# Fitting a helical minibinder to a Flavobacteriales protein

A surface that mixes hydrocarbon with charge sets a binder a double problem. Nonpolar side chains are best shielded from water, yet any charge or backbone group buried along with them needs a new partner. The target here, a putative secreted protein from Flavobacteriales or possibly one domain of it, presented such a surface.

Target sequence: MAKNMLRYKLMREENEEYLDAANNNDLVEVADALGDMLYILCGTIIEHGLQHKIEEVFDEIQRSNMSKLGANGQPIYREDGKVLKGPNYFKPNIEAILEK

Starting minibinder, 81 residues: MSEEEKDLASMMRAAAKALRIAAPGMPPEELREPIRAVLEIVMFAFAHQLGITDPKEIEEFYELVEETVDEMIEEFKKEDQ

Co-folded model of the target and the binder:
Amino acid sequence: MAKNMLRYKLMREENEEYLDAANNNDLVEVADALGDMLYILCGTIIEHGLQHKIEEVFDEIQRSNMSKLGANGQPIYREDGKVLKGPNYFKPNIEAILEK
Amino acid sequence: MSEEEKDLASMMRAAAKALRIAAPGMPPEELREPIRAVLEIVMFAFAHQLGITDPKEIEEFYELVEETVDEMIEEFKKEDQ
């Protein structure tokens, strides 16, 4: 529990720093925040013991994301730009990857 | 490869693939330097989280970064064919 809260706190703090930098048009601080986010993400992957499987997990997530495409092979967009789930969408099967 | 190197390679390969997807249409060779930069961050985060400070191990991780960059660029080129 304590380590999950630490990982969450690190992510939250860095996300807040990103938003402040972006709202101030401070590209140097945006770059710094994005680099720190990547560092924190990698550490969180390792904290959960996912480092050996993360490539396979990413591939499955990407396969699922590509299944959001509509019948014509193109994304379906909501008015705010969010990609909607097309008729052939399937959820990623992460459990199978982790059981290997 | 050691189990640590296998774990680091898994993280680096995922990061490289994410960069490729985020930059659609960019030729693979143009991704080389951005990928190298990100993979070095992954390597530093990996070493930090695991408490790895031995200079010889860090040098081996740098070699793995370069190998992984070359492998991913070649893999991306083949996918474009």

The target's helices supplied the largely nonpolar Leu38, Tyr39, Cys42, Ile45, Ile46, Ile54 and Phe58, along with the charged Arg7, Glu47, Glu55 and Asp59. Its Gln51, His52 and Lys53 lay in a loop.

All structures and changes in binding described here were computed, and none was measured. Each candidate was built on, and compared with, the best design so far, called the template. The starting design had no reliably predicted position on the target.

## Helices 1 and 2 along the nonpolar patch

The first candidate, Ala14Phe + Ile21Val + Phe44Ala + Gln49Glu, improved predicted affinity and became the template. A defined complex now appeared. On binder helix 1, Phe14 lay against the target's Ile45, Ile54, Glu55 and Phe58, and Val21 against its Phe58 and Gln62. On helix 2, Ala44 grazed target Tyr39, while Glu49 met target Gly43 and Ile46 and formed a salt bridge with Arg7, despite the like charge of nearby Glu47. Burying a ring and removing bulk at position 44 could both have helped, but their shares could not be separated.

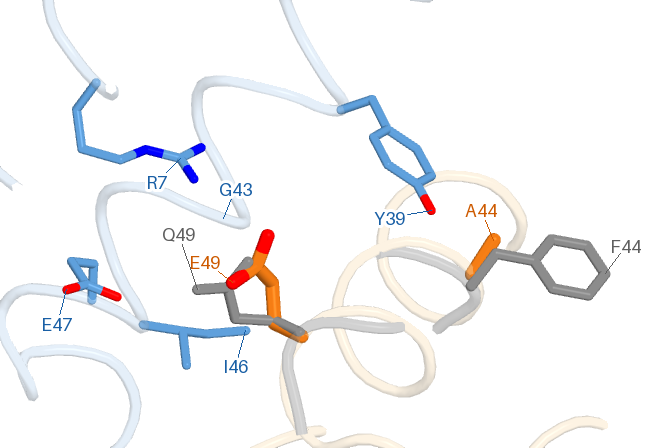
Gln49Glu and Phe44Ala near target Arg7, Tyr39, Ile46 and Glu47, with old side chains in gray, new ones in orange and target residues in blue. In every panel, a dashed line is a polar contact in that particular model; the text goes by what most predictions agree on, which may be fewer bonds.

Phe46Val was classed as neutral for predicted affinity, and the template stayed. Valine touched target Ile46 just as the ring had. Binder Ala45 gained contact with target Cys42, while a few helix 1 contacts lapsed. A smaller hydrophobic group apparently sufficed here.

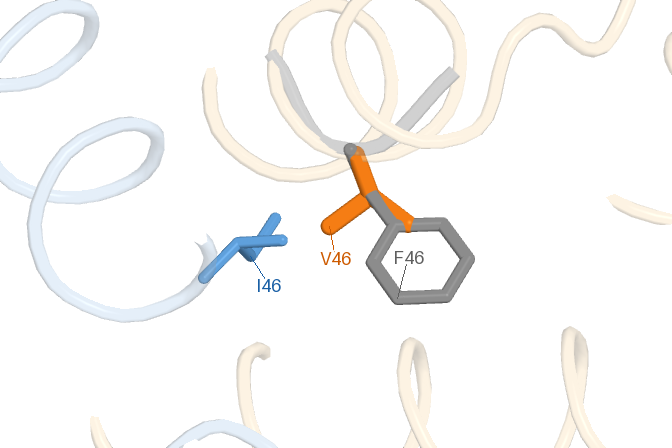
Phe46Val beside target Ile46.

Ser10Phe produced far weaker predicted binding and was discarded. Serine had rested against target His52 and hydrogen-bonded to the backbone of the target's Gln51 and Glu55. With phenylalanine, no dependable complex emerged, probably because so large a ring could not fit this close to the loop.

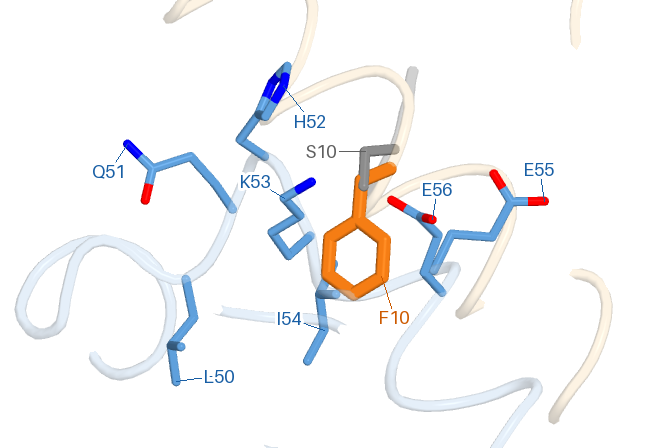
Ser10Phe laid onto the template's pose, near target Gln51, His52 and Glu55.

With Phe14Val, the modelled hold on the target was looser, so phenylalanine stayed. The ring had spanned the target's Ile45, Ile54, Glu55 and Phe58, whereas the valine variant found no settled position. Lost nonpolar contact may have contributed, as may valine's β-branched shape, which is awkward in a helix.

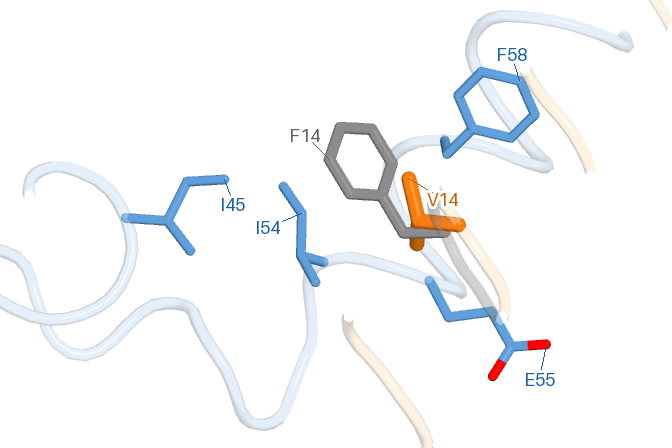
Phe14Val among target Ile45, Ile54, Glu55 and Phe58.

Altering the binder by Phe14Val + Ile35Leu + Leu39Val + Ala44Phe loosened its predicted grip, and the set was dropped. Binder positions 35 and 39 had made no lasting target contact, and Ala44 had only brushed target Tyr39. The placement again became uncertain. Phe14Val had done this alone, so little was learned about its companions except that they did not rescue it.

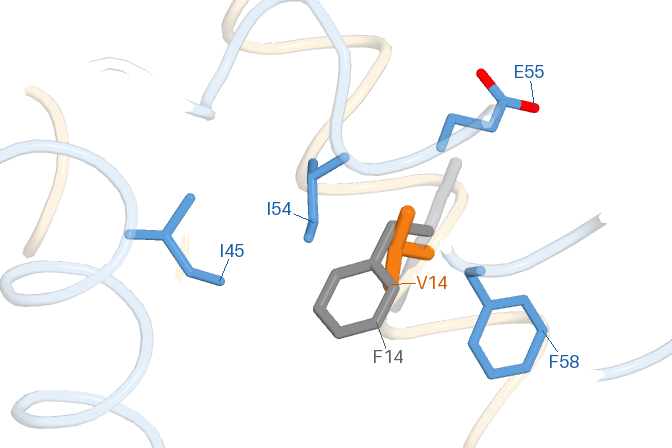
Phe14Val with target Ile45, Ile54, Glu55 and Phe58.

Val21Ile left predicted affinity about as it was, and valine was retained. Both side chains lay against the target's Phe58 and Gln62, and the extra carbon found no new partner. This reversal suggested that Ile21Val had mattered little in the first candidate.

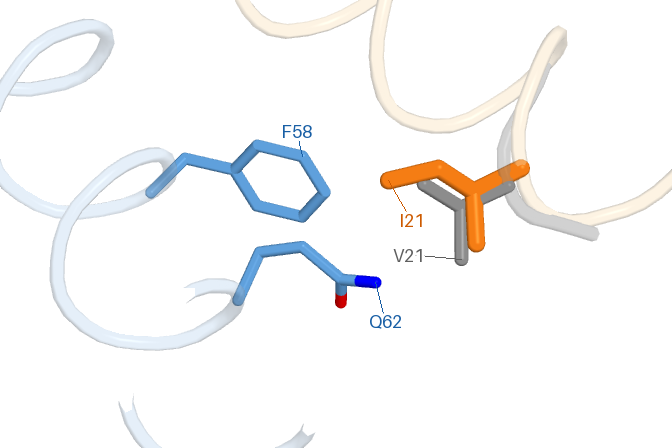
Val21Ile against target Phe58 and Gln62.

## The charged borders and the target's loop

Arg13Glu + Phe14Tyr + Ile41Gly + Glu49Lys was classed as strongly affinity-reducing in the prediction and was rejected. No reliable complex remained. Arg13 had paired with target Glu55 and Glu49 with target Arg7, so both charge reversals risked repulsion. Tyrosine brought a hydroxyl to a largely nonpolar spot, and glycine removed the side chain that had covered the target's Leu38 and Tyr39. Any of these could have contributed.

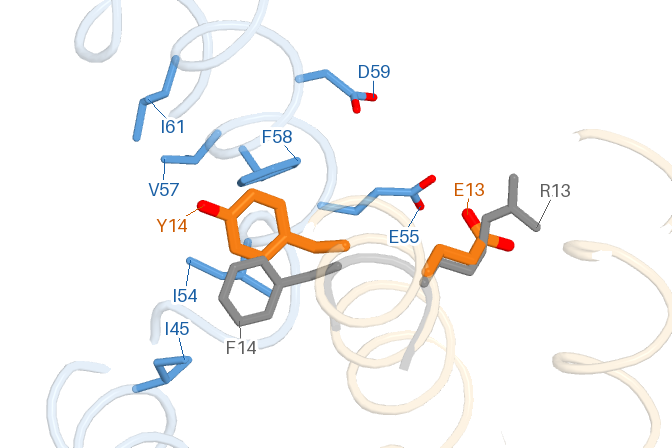
Phe14Tyr and Arg13Glu laid onto the template's pose, near target Ile45, Ile54, Glu55 and Phe58.

Glu49Gln gave essentially unaltered predicted binding, so the template stood. Glutamine still touched the target's Gly43 and Ile46. It lost the salt bridge to target Arg7 but turned an unfavorable approach to target Glu47 into a hydrogen bond, and binder Leu50 gained contact with target Ile46. The gains and losses plausibly cancelled.

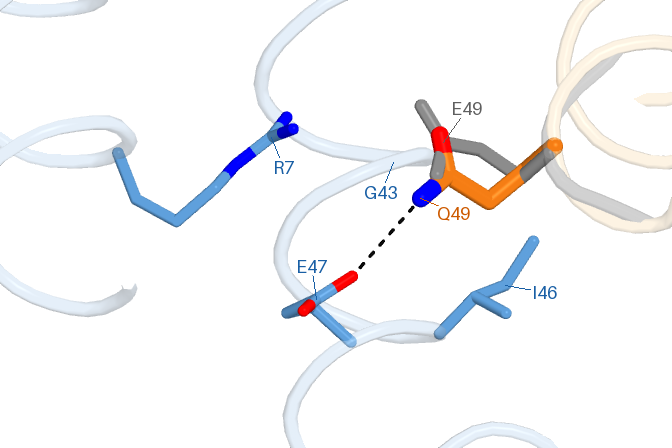
Glu49Gln with target Arg7, Gly43, Ile46 and Glu47.

Under Glu3Lys + Glu4Asp + Ser10Asn + Phe14Ala, the computed hold was neither tighter nor looser, and nothing was carried forward. Binder positions 3 and 4 stayed clear of the target. Ala14 kept contact with the target's Ile54 and Glu55 but lost Ile45 and Phe58, while Asn10 hydrogen-bonded to the backbone of its His52, Ile54 and Glu55. Those bonds may have offset the missing ring, or alanine may simply have suited the helix better than valine. Either way, an aromatic residue at position 14 was not indispensable.

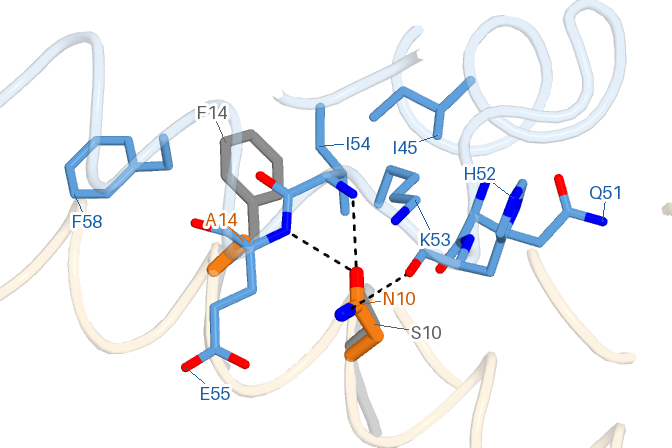
Ser10Asn and Phe14Ala with target Ile45, His52, Ile54, Glu55 and Phe58.

The mutation Lys17Arg loosened the modelled grip and was set aside. Lysine had lain against the target's Glu55 and Phe58 and formed salt bridges with both Glu55 and Asp59. Arginine kept the charge, yet its placement was uncertain. Its broad, flat guanidinium group perhaps fitted this arrangement less well than lysine's compact amine.

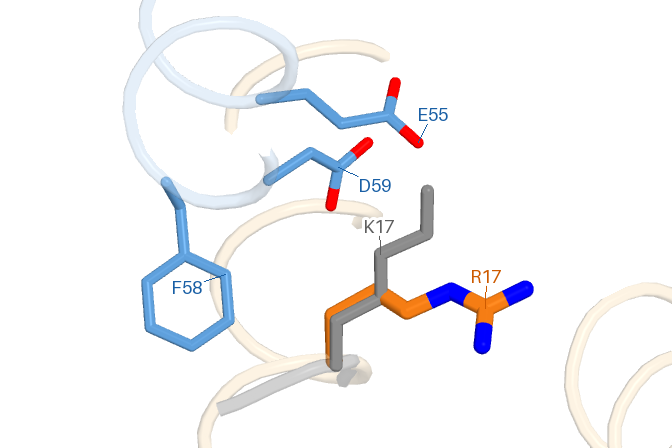
Lys17Arg near target Glu55, Phe58 and Asp59.

Ala45Gln made little difference to predicted affinity and was not kept. The longer side chain still met target Tyr39 and also reached target Cys42. Elsewhere, binder Phe14 gained target Leu41, but the Glu49 salt bridge and the target contacts of Val38 and His48 disappeared. Contacts seemed to have been redistributed without net benefit.

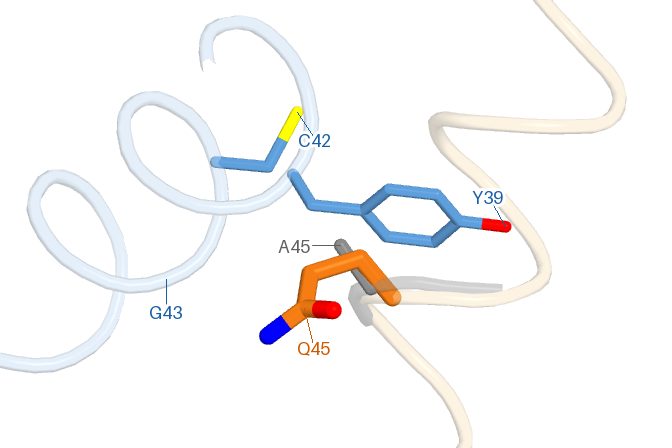
Ala45Gln beside target Tyr39, Cys42 and Gly43.

Ser10Thr was classed as enhancing predicted affinity and gave a new template. Threonine sat against the target's His52 and Glu55 without serine's backbone hydrogen bonds, and binder Met11 lost touch with target Ile54. The added methyl group may have filled a small gap, although the contacts themselves did not account for the gain.

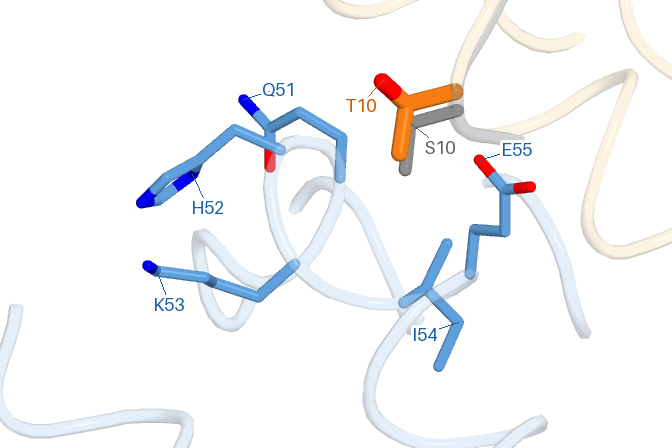
Ser10Thr beside target Gln51, His52 and Glu55.

Thr10Ile + Arg13Thr + Lys17Leu + Val21Ile produced much weaker computed binding, with no trustworthy placement, and was abandoned. The set removed the salt bridges from Arg13 and Lys17 to the target's Glu55 and Asp59, and put a larger, wholly nonpolar group beside target His52. Val21Ile had been harmless earlier, so suspicion fell on the other three, though on none individually.

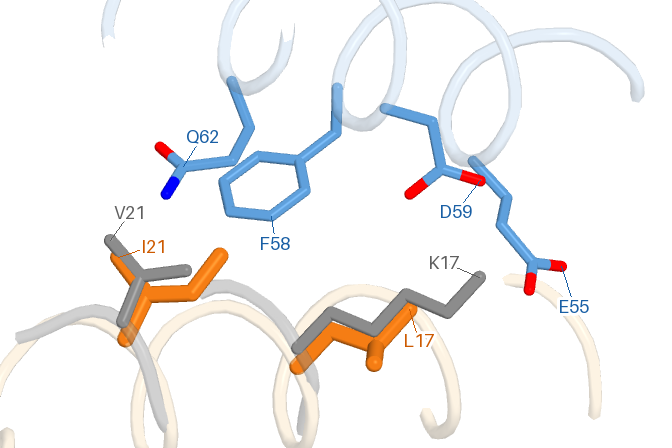
Lys17Leu and Val21Ile near target Glu55, Phe58, Asp59 and Gln62.

## The interface core and its surroundings

With Ala9Val + Glu63Arg, the predicted hold was tighter, and both mutations entered the template. Neither position 9 on helix 1 nor position 63 on helix 3 touched the target consistently, before or after. An effect on the binder's own fold or overall charge was possible, but the interface offered no explanation.

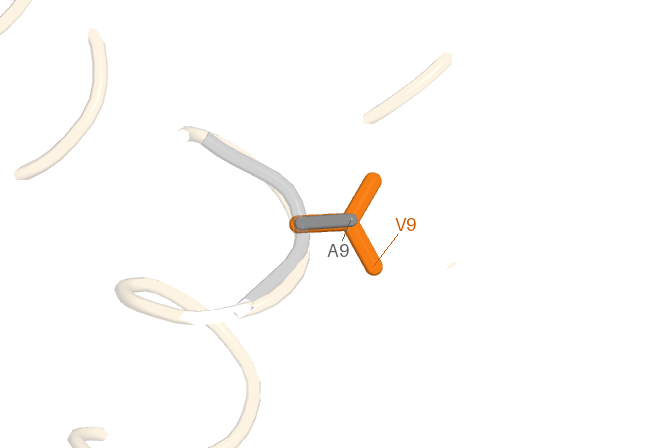
Ala9Val, with no target residue close enough to be drawn.

Altering the binder by Met11Ser + Ile41Leu + Ala45Lys + Leu50Gln greatly loosened its modelled grip, and the template was unchanged. Met11 had nestled among the target's Cys42, Ile45, Ile46 and Gln51. On helix 2, Ile41 had covered target Leu38 and Tyr39, Ala45 had met target Tyr39, and Leu50 had skimmed target Ile46. Three of the replacements brought polar or charged groups to this mostly nonpolar surface, a likely reason why no defined complex survived, though no single mutation could be blamed.

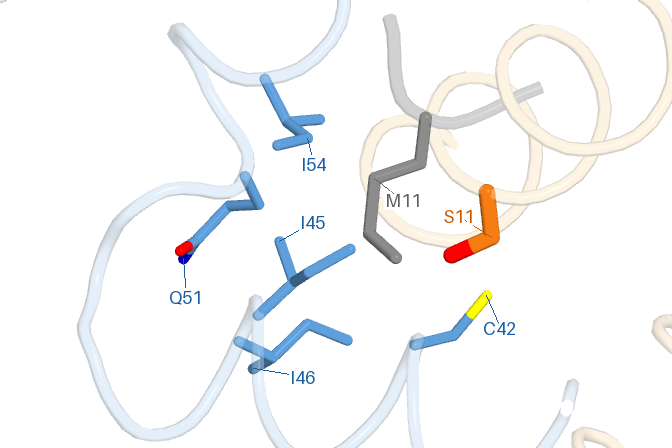
Met11Ser among target Cys42, Ile45, Ile46, Gln51 and Ile54.

Val38Ala improved predicted affinity and was carried forward. Valine had pressed against target Leu38, which alanine only grazed. Less contact was therefore favored here, possibly because trimming the side chain eased crowding or because alanine supports a helix better.

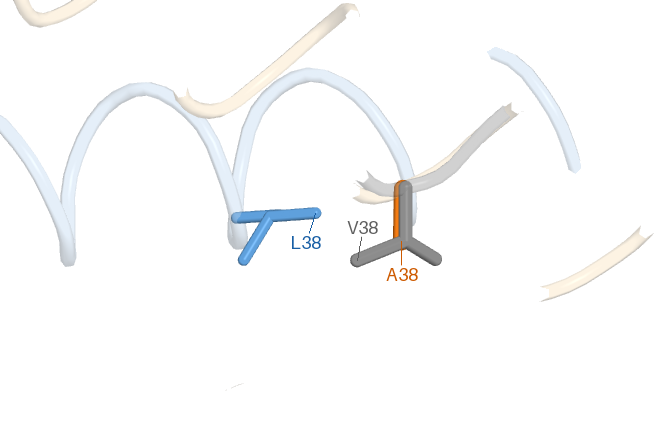
Val38Ala beside target Leu38.

Lys6Arg + Leu19Ile + Met26Val + Pro55Glu was classed as neutral for computed affinity and was not adopted. These binder positions, in helix 1, a loop and helix 3, had no persistent target contact in either form, which was consistent with the result.

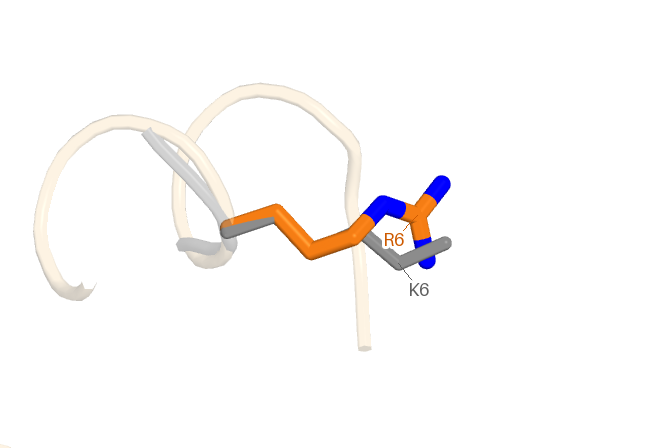
Lys6Arg, with no target residue near enough to be drawn.

## What the target asks of a binder

The best design overall was the template formed by Val38Ala. It carried Ala9Val + Ser10Thr + Ala14Phe + Ile21Val + Val38Ala + Phe44Ala + Gln49Glu + Glu63Arg and was predicted to bind far better than the start, through a confidently modelled interface.

Its sequence: MSEEEKDLVTMMRFAAKALRVAAPGMPPEELREPIRAALEIVMAAFAHELGITDPKEIEEFYRLVEETVDEMIEEFKKEDQ

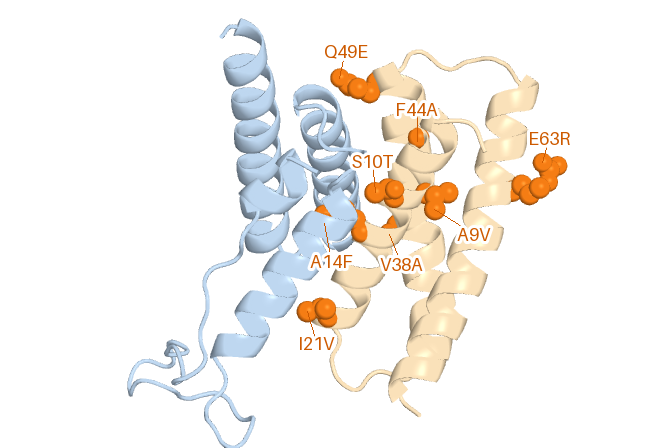
The whole final complex, with the target in pale blue, the binder in pale orange and side chains that differ from the start as orange spheres.

The predictions favored a nonpolar core on helix 1, with Met11 against the target's Cys42, Ile45 and Ile46, Phe14 against its Ile45, Ile54 and Phe58, and Ala18 and either valine or isoleucine at position 21 on its Phe58. Beside that core they favored positive charge, with Arg13 facing target Glu55 and Lys17 bridging target Glu55 and Asp59. Position 10, next to target His52, did best with a small polar residue, particularly threonine.

Helix 2 covered the target's Leu38, Tyr39, Cys42 and Ile46, chiefly through Ile41, Val42, Ala45, Phe46 and His48, and alanine was preferred to valine at position 38. Positions 45, 46 and 49 tolerated glutamine, valine and glutamine respectively. The salt bridge from Glu49 to target Arg7 appeared dispensable and was absent from the best design.

The clearest things to avoid, according to the predictions, were phenylalanine at position 10, valine at 14 and arginine at 17, each unfavorable alone. Combined mutations also argued, less specifically, against stripping the positive charges from positions 13 and 17 or making the nonpolar contact surface polar.